# Nanobody variants against a Corynebacterium RusA endonuclease

An arginine projecting from a β-strand is the landmark of this site on the RusA family crossover junction endodeoxyribonuclease from Corynebacterium. The site also takes in neighbouring strands, a helix and a loop. All structures and effects on binding here are a prediction model's best guesses, and none was measured.

Target sequence: MNTITFRVHGIPATQGSKKHVGRGVMVEMNKKLPAWRKAIINTARAVAPKTPLDCPVSVETTIWVPRPKKPRFNVPATPGDLDKYLRAIGDGIEQAGIVKNDARITHWTATKHYATNTTPPGAHITITWKETQ

Starting nanobody (VHH): EVQLLESGGGEVQPGGSLRLSCAASGFSVSTNIMSWYRQAPGKQREWVSEIDPNGVTAYAESVKGRFTISRDNAKNTLYLQMSSLRAEDTAVYYCAKVTLYPIGPFDIHWGQGTLVTVKP

A model of the two together, with the target as the first chain:
Amino acid sequence: MNTITFRVHGIPATQGSKKHVGRGVMVEMNKKLPAWRKAIINTARAVAPKTPLDCPVSVETTIWVPRPKKPRFNVPATPGDLDKYLRAIGDGIEQAGIVKNDARITHWTATKHYATNTTPPGAHITITWKETQ
Amino acid sequence: EVQLLESGGGEVQPGGSLRLSCAASGFSVSTNIMSWYRQAPGKQREWVSEIDPNGVTAYAESVKGRFTISRDNAKNTLYLQMSSLRAEDTAVYYCAKVTLYPIGPFDIHWGQGTLVTVKP
Repeated sequence: MNTITFRVHGIPATQGSKKHVGRGVMVEMNKKLPAWRKAIINTARAVAPKTPLDCPVSVETTIWVPRPKKPRFNVPATPGDLDKYLRAIGDGIEQAGIVKNDARITHWTATKHYATNTTPPGAHITITWKETQ
Repeated sequence: EVQLLESGGGEVQPGGSLRLSCAASGFSVSTNIMSWYRQAPGKQREWVSEIDPNGVTAYAESVKGRFTISRDNAKNTLYLQMSSLRAEDTAVYYCAKVTLYPIGPFDIHWGQGTLVTVKP
């Protein structure tokens, strides 16, 4: 059993969000995706294997989103679908060279949490696989 | 035994500079996530900056462009260079070793703290 674990800092952003707000305007969350993707890739490249993994992998992640002043819930049951955060992570770890293709991900475990004063916004990411590629 | 010993705090005028040091023992700063935190009077302890084993750095927005985290692996020492200091930077600054787990709680080893006072 092999594992890569790393922590990305930045404001998490969804990927593939096409929110129509009328008048053809894209939702402002998409404006944050380039910076978030860059943060994922920059950190992931530092821990990427010499050859991208070309085998089944499992990915476990916690997404730490900014906390509003008066949250309705103690967890971020708010706009920003969890699966769209995972899309950004999957594409990011593929682009960084951890996995050859994000299609190699056969299992996700994922949670959204609010960032705290001691745990800043970002993501914790663990990739696990059994055999060498 | 993990130990973290901060130094370099003191009084400074607004716009001034200080360099904080954190001497580590019982582990290597080069192979661990190392962070600075601070706690202002009456406030919760908050994250300031971090450097990971690969040299990737990150900063809280409030200090970005003014603070620089670095390390000296030969001395096993973490640094925080603070410049353009403001009254709101007044706090006890803590060195921290952060251990990530795939699932479950983070583990943080704290230093004793060093006081930085920016006089109005």

Numbering runs sequentially along each chain, not by an antibody scheme. At the start, that arginine, Arg7, formed a salt bridge with the binder's Glu50 in CDR2. CDR3 lay across the target's strands, while framework residues Tyr37, Gln44 and Trp47 held the target loop from Asn117 to Pro120. Each variant was one mutation away from the parent, meaning the best design at that point.

## CDR2 and CDR3 around the target's Arg7 and His124

Changing binder Asp52 to Gln gave a plausibly more stable interface in the model. The aspartate had only grazed the target's Thr43, whereas glutamine lay against target Arg7 and hydrogen-bonded to its backbone. A longer, neutral side chain able to donate a hydrogen bond probably suited this strand better. The binder also gained contacts with target Val47, Glu60 and Thr61, and this variant became the parent.

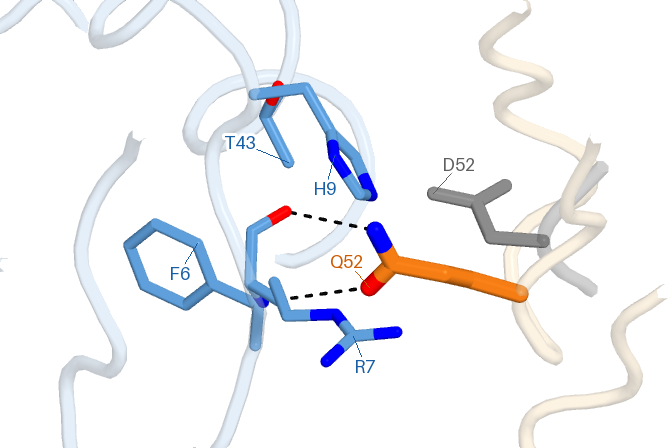
Binder Asp52 to Gln, with the old side chain gray, the new one orange, and target Phe6, Arg7, His9 and Thr43 blue. Here and below, any dashes link polar atoms that lie close in one sampled model; the text goes by what most predictions agree on, which may be fewer bonds.

With Tyr101 to Pro in CDR3, predicted affinity came out ahead of the parent's. Tyrosine had no consistent partner, but the backbones of Pro101 and nearby Gly104 both hydrogen-bonded to target His124, and binder Pro105 settled against target Trp64. Proline restricts the backbone, so it may have favored a loop shape that fitted the strands. The mutation was kept.

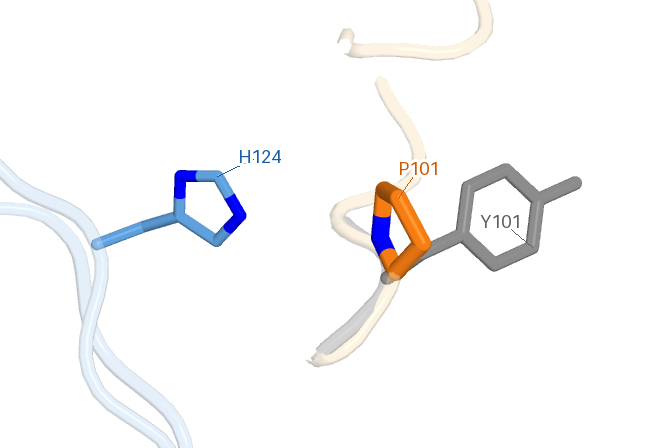
Binder Tyr101 to Pro beside target His124.

Modelling Ala58 to Asn in CDR2 suggested essentially unchanged binding. Both residues rested on target His9. Binder Glu50 lost its contacts with that histidine, and binder Phe106 lost target Trp64, apparently at little net cost. The parent kept alanine.

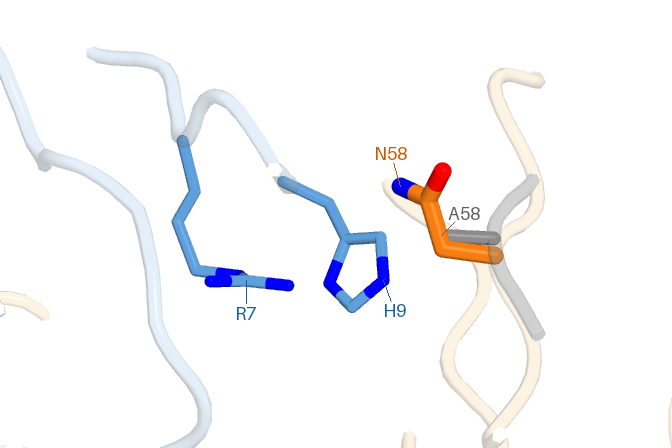
Binder Ala58 to Asn with target Arg7 and His9.

The CDR3 mutant Phe106 to Gln was expected to bind far less avidly than the parent. The ring had touched target Arg7, Trp64, Thr119 and His124, while glutamine found no lasting contact. Binder Pro102 and Ile103 also came away from target Glu60. A flexible polar amide was probably a poor substitute for nonpolar packing, and it was dropped.

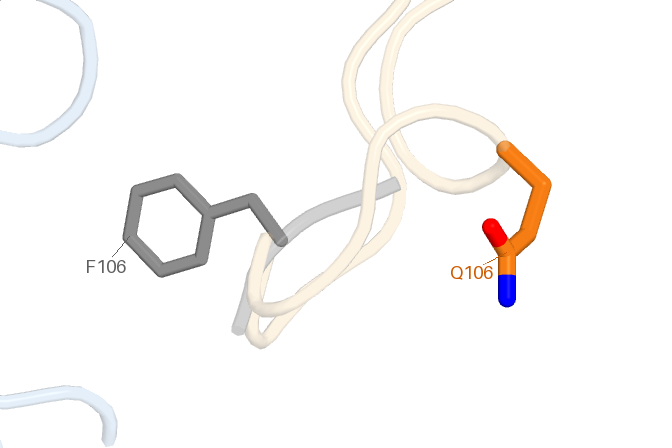
Binder Phe106 to Gln, with the old binder overlaid on the new pose and no target residue near enough to draw.

The Phe106 to Pro variant was predicted to show stronger binding than the parent. Proline retained only target Thr119 and His124, and the two CDR3 backbone hydrogen bonds to His124 disappeared, although binder Leu100 gained target Phe6. The contacts alone did not explain the improvement. Perhaps the compact ring stiffened the loop while preserving nonpolar contact that glutamine could not supply. This became the parent.

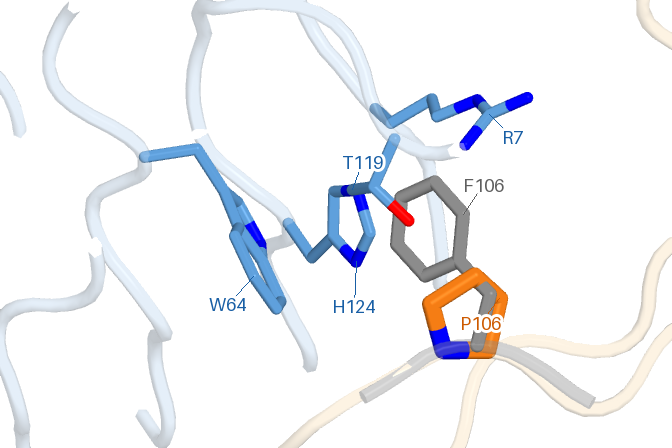
Binder Phe106 to Pro among target Arg7, Trp64, Thr119 and His124.

Versus that parent, Gln52 to Glu bound worse in the prediction. The hydrogen bond and packing with target Arg7 gave way to glancing contacts with Phe6, Arg7 and Thr43. Glutamate has nearly the same shape, but its carboxylate cannot donate a hydrogen bond, which may have mattered more than any attraction to the arginine. Glutamine stayed.

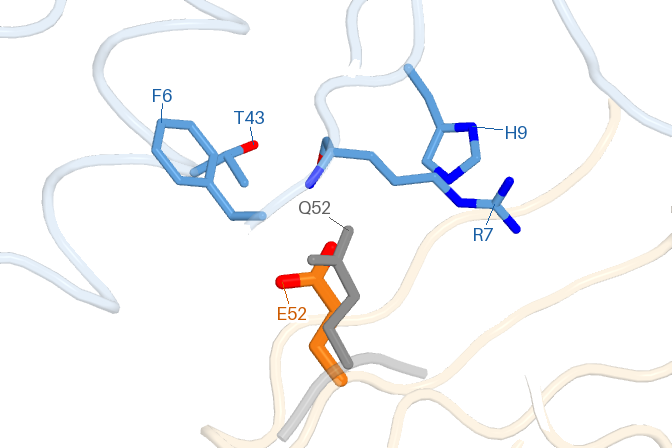
Binder Gln52 to Glu near target Phe6, Arg7, His9 and Thr43.

## The strands bearing the target's Glu60 and Arg7

After Pro102 to Lys in CDR3, the modelled interface was plausibly as stable as before. Lysine kept the contact with target Glu60 and added Thr126, but formed no salt bridge despite the opposite charge nearby. Elsewhere, target Asn117 traded a hydrogen bond with binder Gln44 for one with the backbone of binder Arg45. The parent was unchanged.

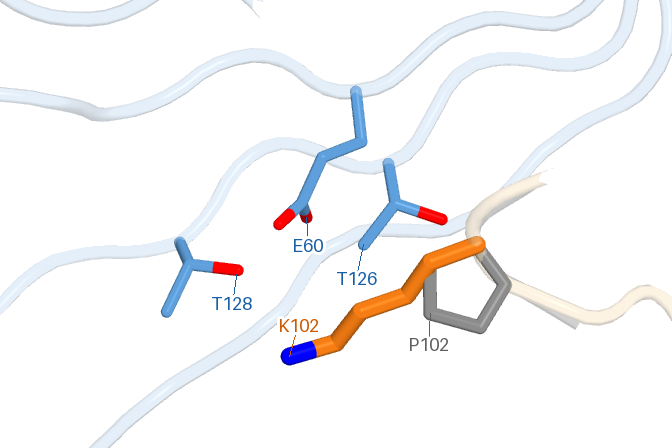
Binder Pro102 to Lys with target Glu60, Thr126 and Thr128.

Back in CDR2, the computed affinity of Gln52 to Leu came out far behind the parent's. Leucine lost both interactions with target Arg7 and merely brushed Thr43. Binder Asn54 gained a hydrogen bond to the target's Ala46 backbone but left Val47. A branched hydrocarbon seemed ill suited to a spot where the partner had been polar backbone, and it was not kept.

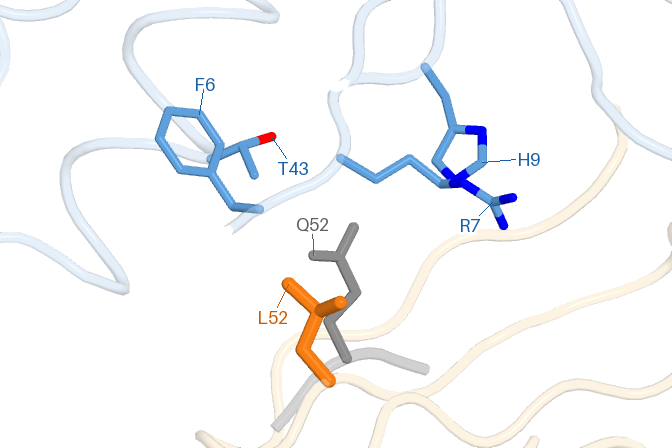
Binder Gln52 to Leu near target Phe6, Arg7, His9 and Thr43.

The prediction for binder Pro102 to Leu suggested no real change in binding. Like lysine, leucine reached target Thr126 as well as Glu60. Since charged and hydrophobic residues fared alike, this extra contact probably contributed little, and proline remained.

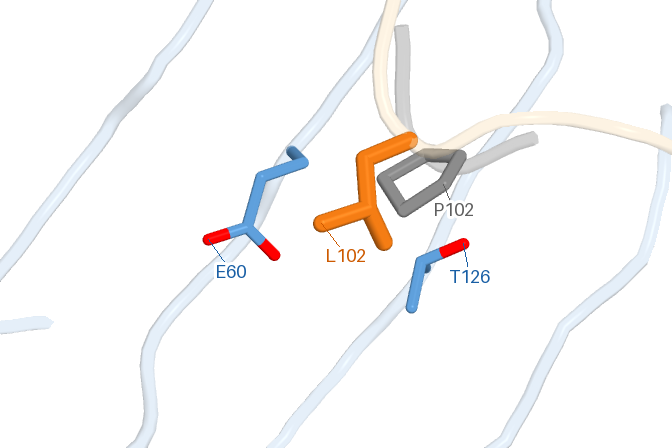
Binder Pro102 to Leu beside target Glu60 and Thr126.

The CDR2 mutant Glu50 to Arg was expected to bind much less avidly than the parent. Glutamate had paired with target Arg7 and hydrogen-bonded to His9. Arginine instead bonded to the backbone of target Thr116 and Asn117 and leaned on Pro120, with the nanobody in a different pose. Replacing a salt bridge with two like charges probably disfavored the original arrangement. Glu50 was retained.

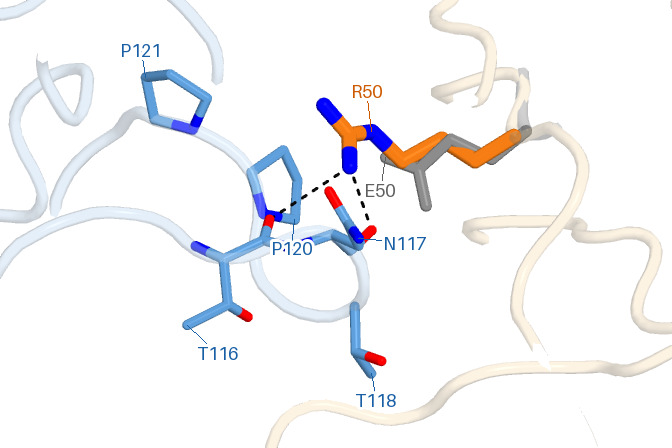
Binder Glu50 to Arg, with the old binder overlaid on the new pose, near target Thr116, Asn117, Thr118, Pro120 and Pro121.

## The middle of CDR3

The Gly104 to His variant was predicted to show weaker binding than the parent. Glycine's backbone had hydrogen-bonded to target Thr62, whereas histidine lay against target His113. The pose shifted, and framework Gln44 and Trp47 lost their hydrogen bonds to target Asn117, though binder Arg45 gained one. The loop may have needed glycine's small size or backbone freedom, and the mutation was set aside.

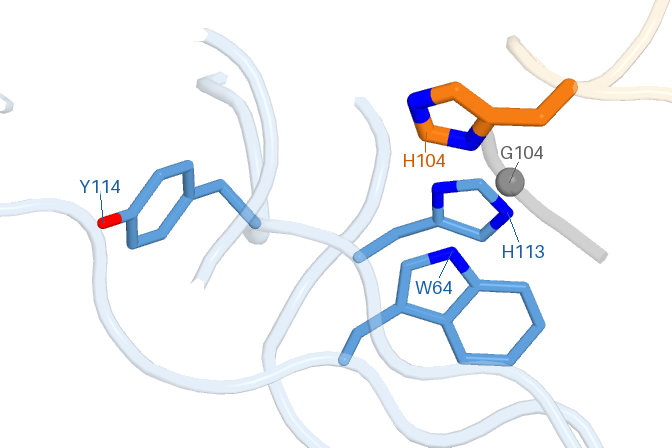
Binder Gly104 to His, with the old binder overlaid on the new pose, near target Trp64, His113 and Tyr114.

Compared with the parent, Pro102 to Gly bound about equally well in the model. Packing against target Glu60 dwindled to a light touch, while binder Ile103 picked up target Ala110. Even removing the side chain made little difference, which suggested a tolerant position. The parent again kept proline.

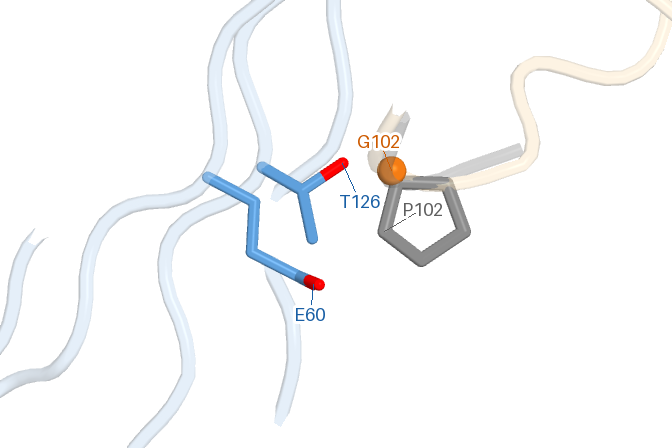
Binder Pro102 to Gly beside target Glu60 and Thr126.

Changing binder Ile103 to Pro left the modelled interface plausibly less stable. Isoleucine had spanned target Glu60, Thr61 and Thr109, but proline reached only Thr109. Here the reach of a branched side chain across two strands seemed worth more than rigidity, and isoleucine stayed.

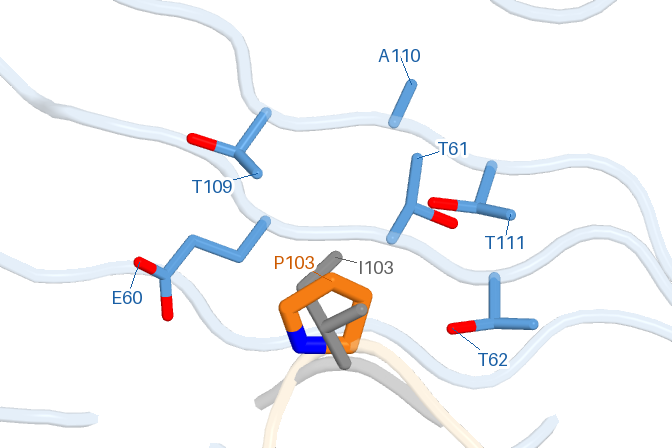
Binder Ile103 to Pro over target Glu60, Thr61, Thr62, Thr109, Ala110 and Thr111.

## CDR2 beside the target helix

For binder Val56 to Ile, predicted affinity came out even with the parent's. Valine had skimmed target Asn42, Thr43 and Ala46, and the extra carbon brought isoleucine into proper contact with Ala46. That small patch apparently added little, and the mutation was not carried forward.

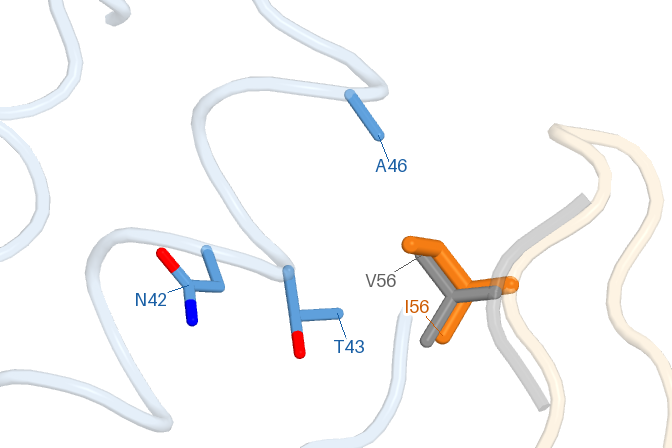
Binder Val56 to Ile facing target Asn42, Thr43 and Ala46.

Modelling binder Gln52 to Tyr suggested far poorer binding. Tyrosine still hydrogen-bonded to the target's Arg7 backbone, but packed against Phe6 in place of Arg7. Along the helix, CDR2 gained contacts with target Ala46 and lost Val47. The hydrogen bond alone was evidently not enough, and the bulky ring may have disturbed how CDR2 sat. Glutamine was kept.

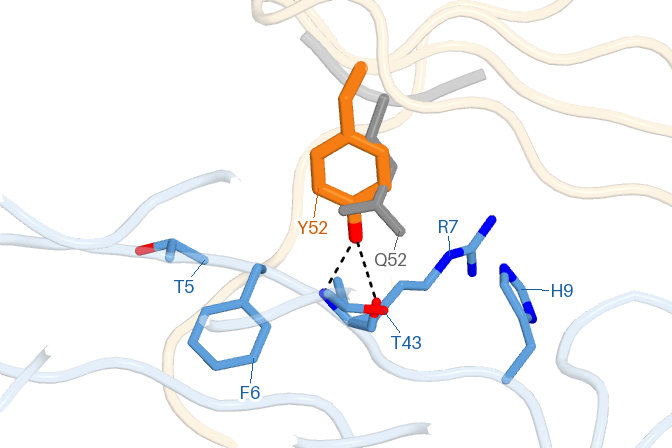
Binder Gln52 to Tyr among target Thr5, Phe6, Arg7, His9 and Thr43.

The Val56 to Met mutant was expected to bind much as the parent did. Methionine lay against target Asn42, Thr43 and Ala46, which valine had hardly reached, while binder Leu100 lost target Phe6. Covering more of the helix again brought no net gain, so valine remained.

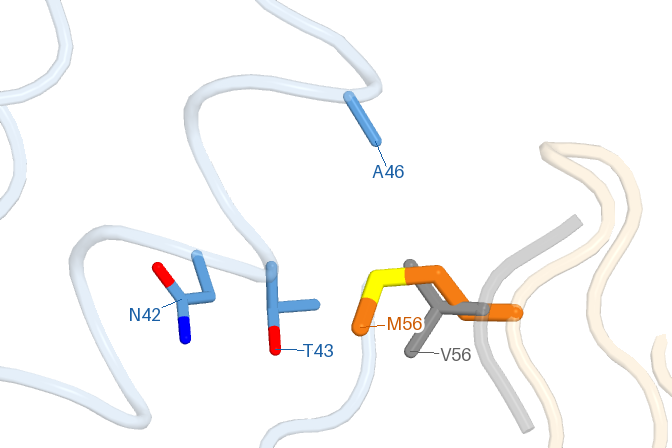
Binder Val56 to Met facing target Asn42, Thr43 and Ala46.

## The whole interface

The best design combined Asp52 to Gln, Tyr101 to Pro and Phe106 to Pro. Its predicted binding was far better than the start's, and its interface was modelled with confidence.

Final sequence: EVQLLESGGGEVQPGGSLRLSCAASGFSVSTNIMSWYRQAPGKQREWVSEIQPNGVTAYAESVKGRFTISRDNAKNTLYLQMSSLRAEDTAVYYCAKVTLPPIGPPDIHWGQGTLVTVKP

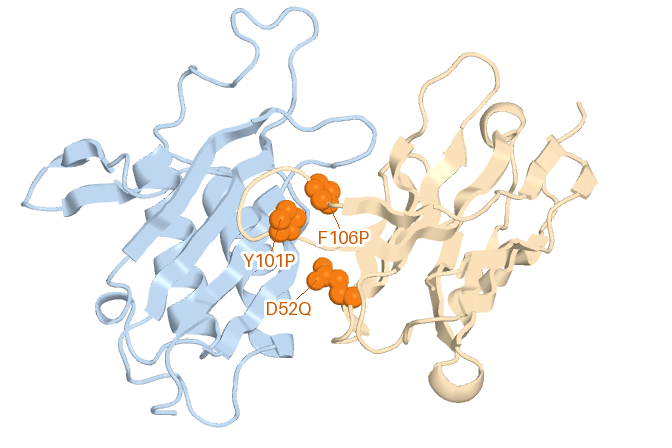
The final complex, with the target pale blue, the binder pale orange and the side chains that differ from the start as orange spheres.

The predictions favored a binder that met the target's Arg7 in two ways, with acidic Glu50 pairing with its charge and the neutral amide of Gln52 bonding to its backbone. In CDR3 they favored proline at 101 and 106, branched hydrophobic Ile103 across the strands, and glycine at 104. Binder Leu100 and framework Tyr37, Gln44 and Trp47 also formed part of the interface, but were never varied. Binder positions 56, 58 and 102 accepted the substitutions tried without benefit.

The binder changes to avoid, by these predictions, were a positive charge at 50, an acid, leucine or tyrosine at 52, proline at 103, a bulky residue at 104 and a flexible polar side chain at 106.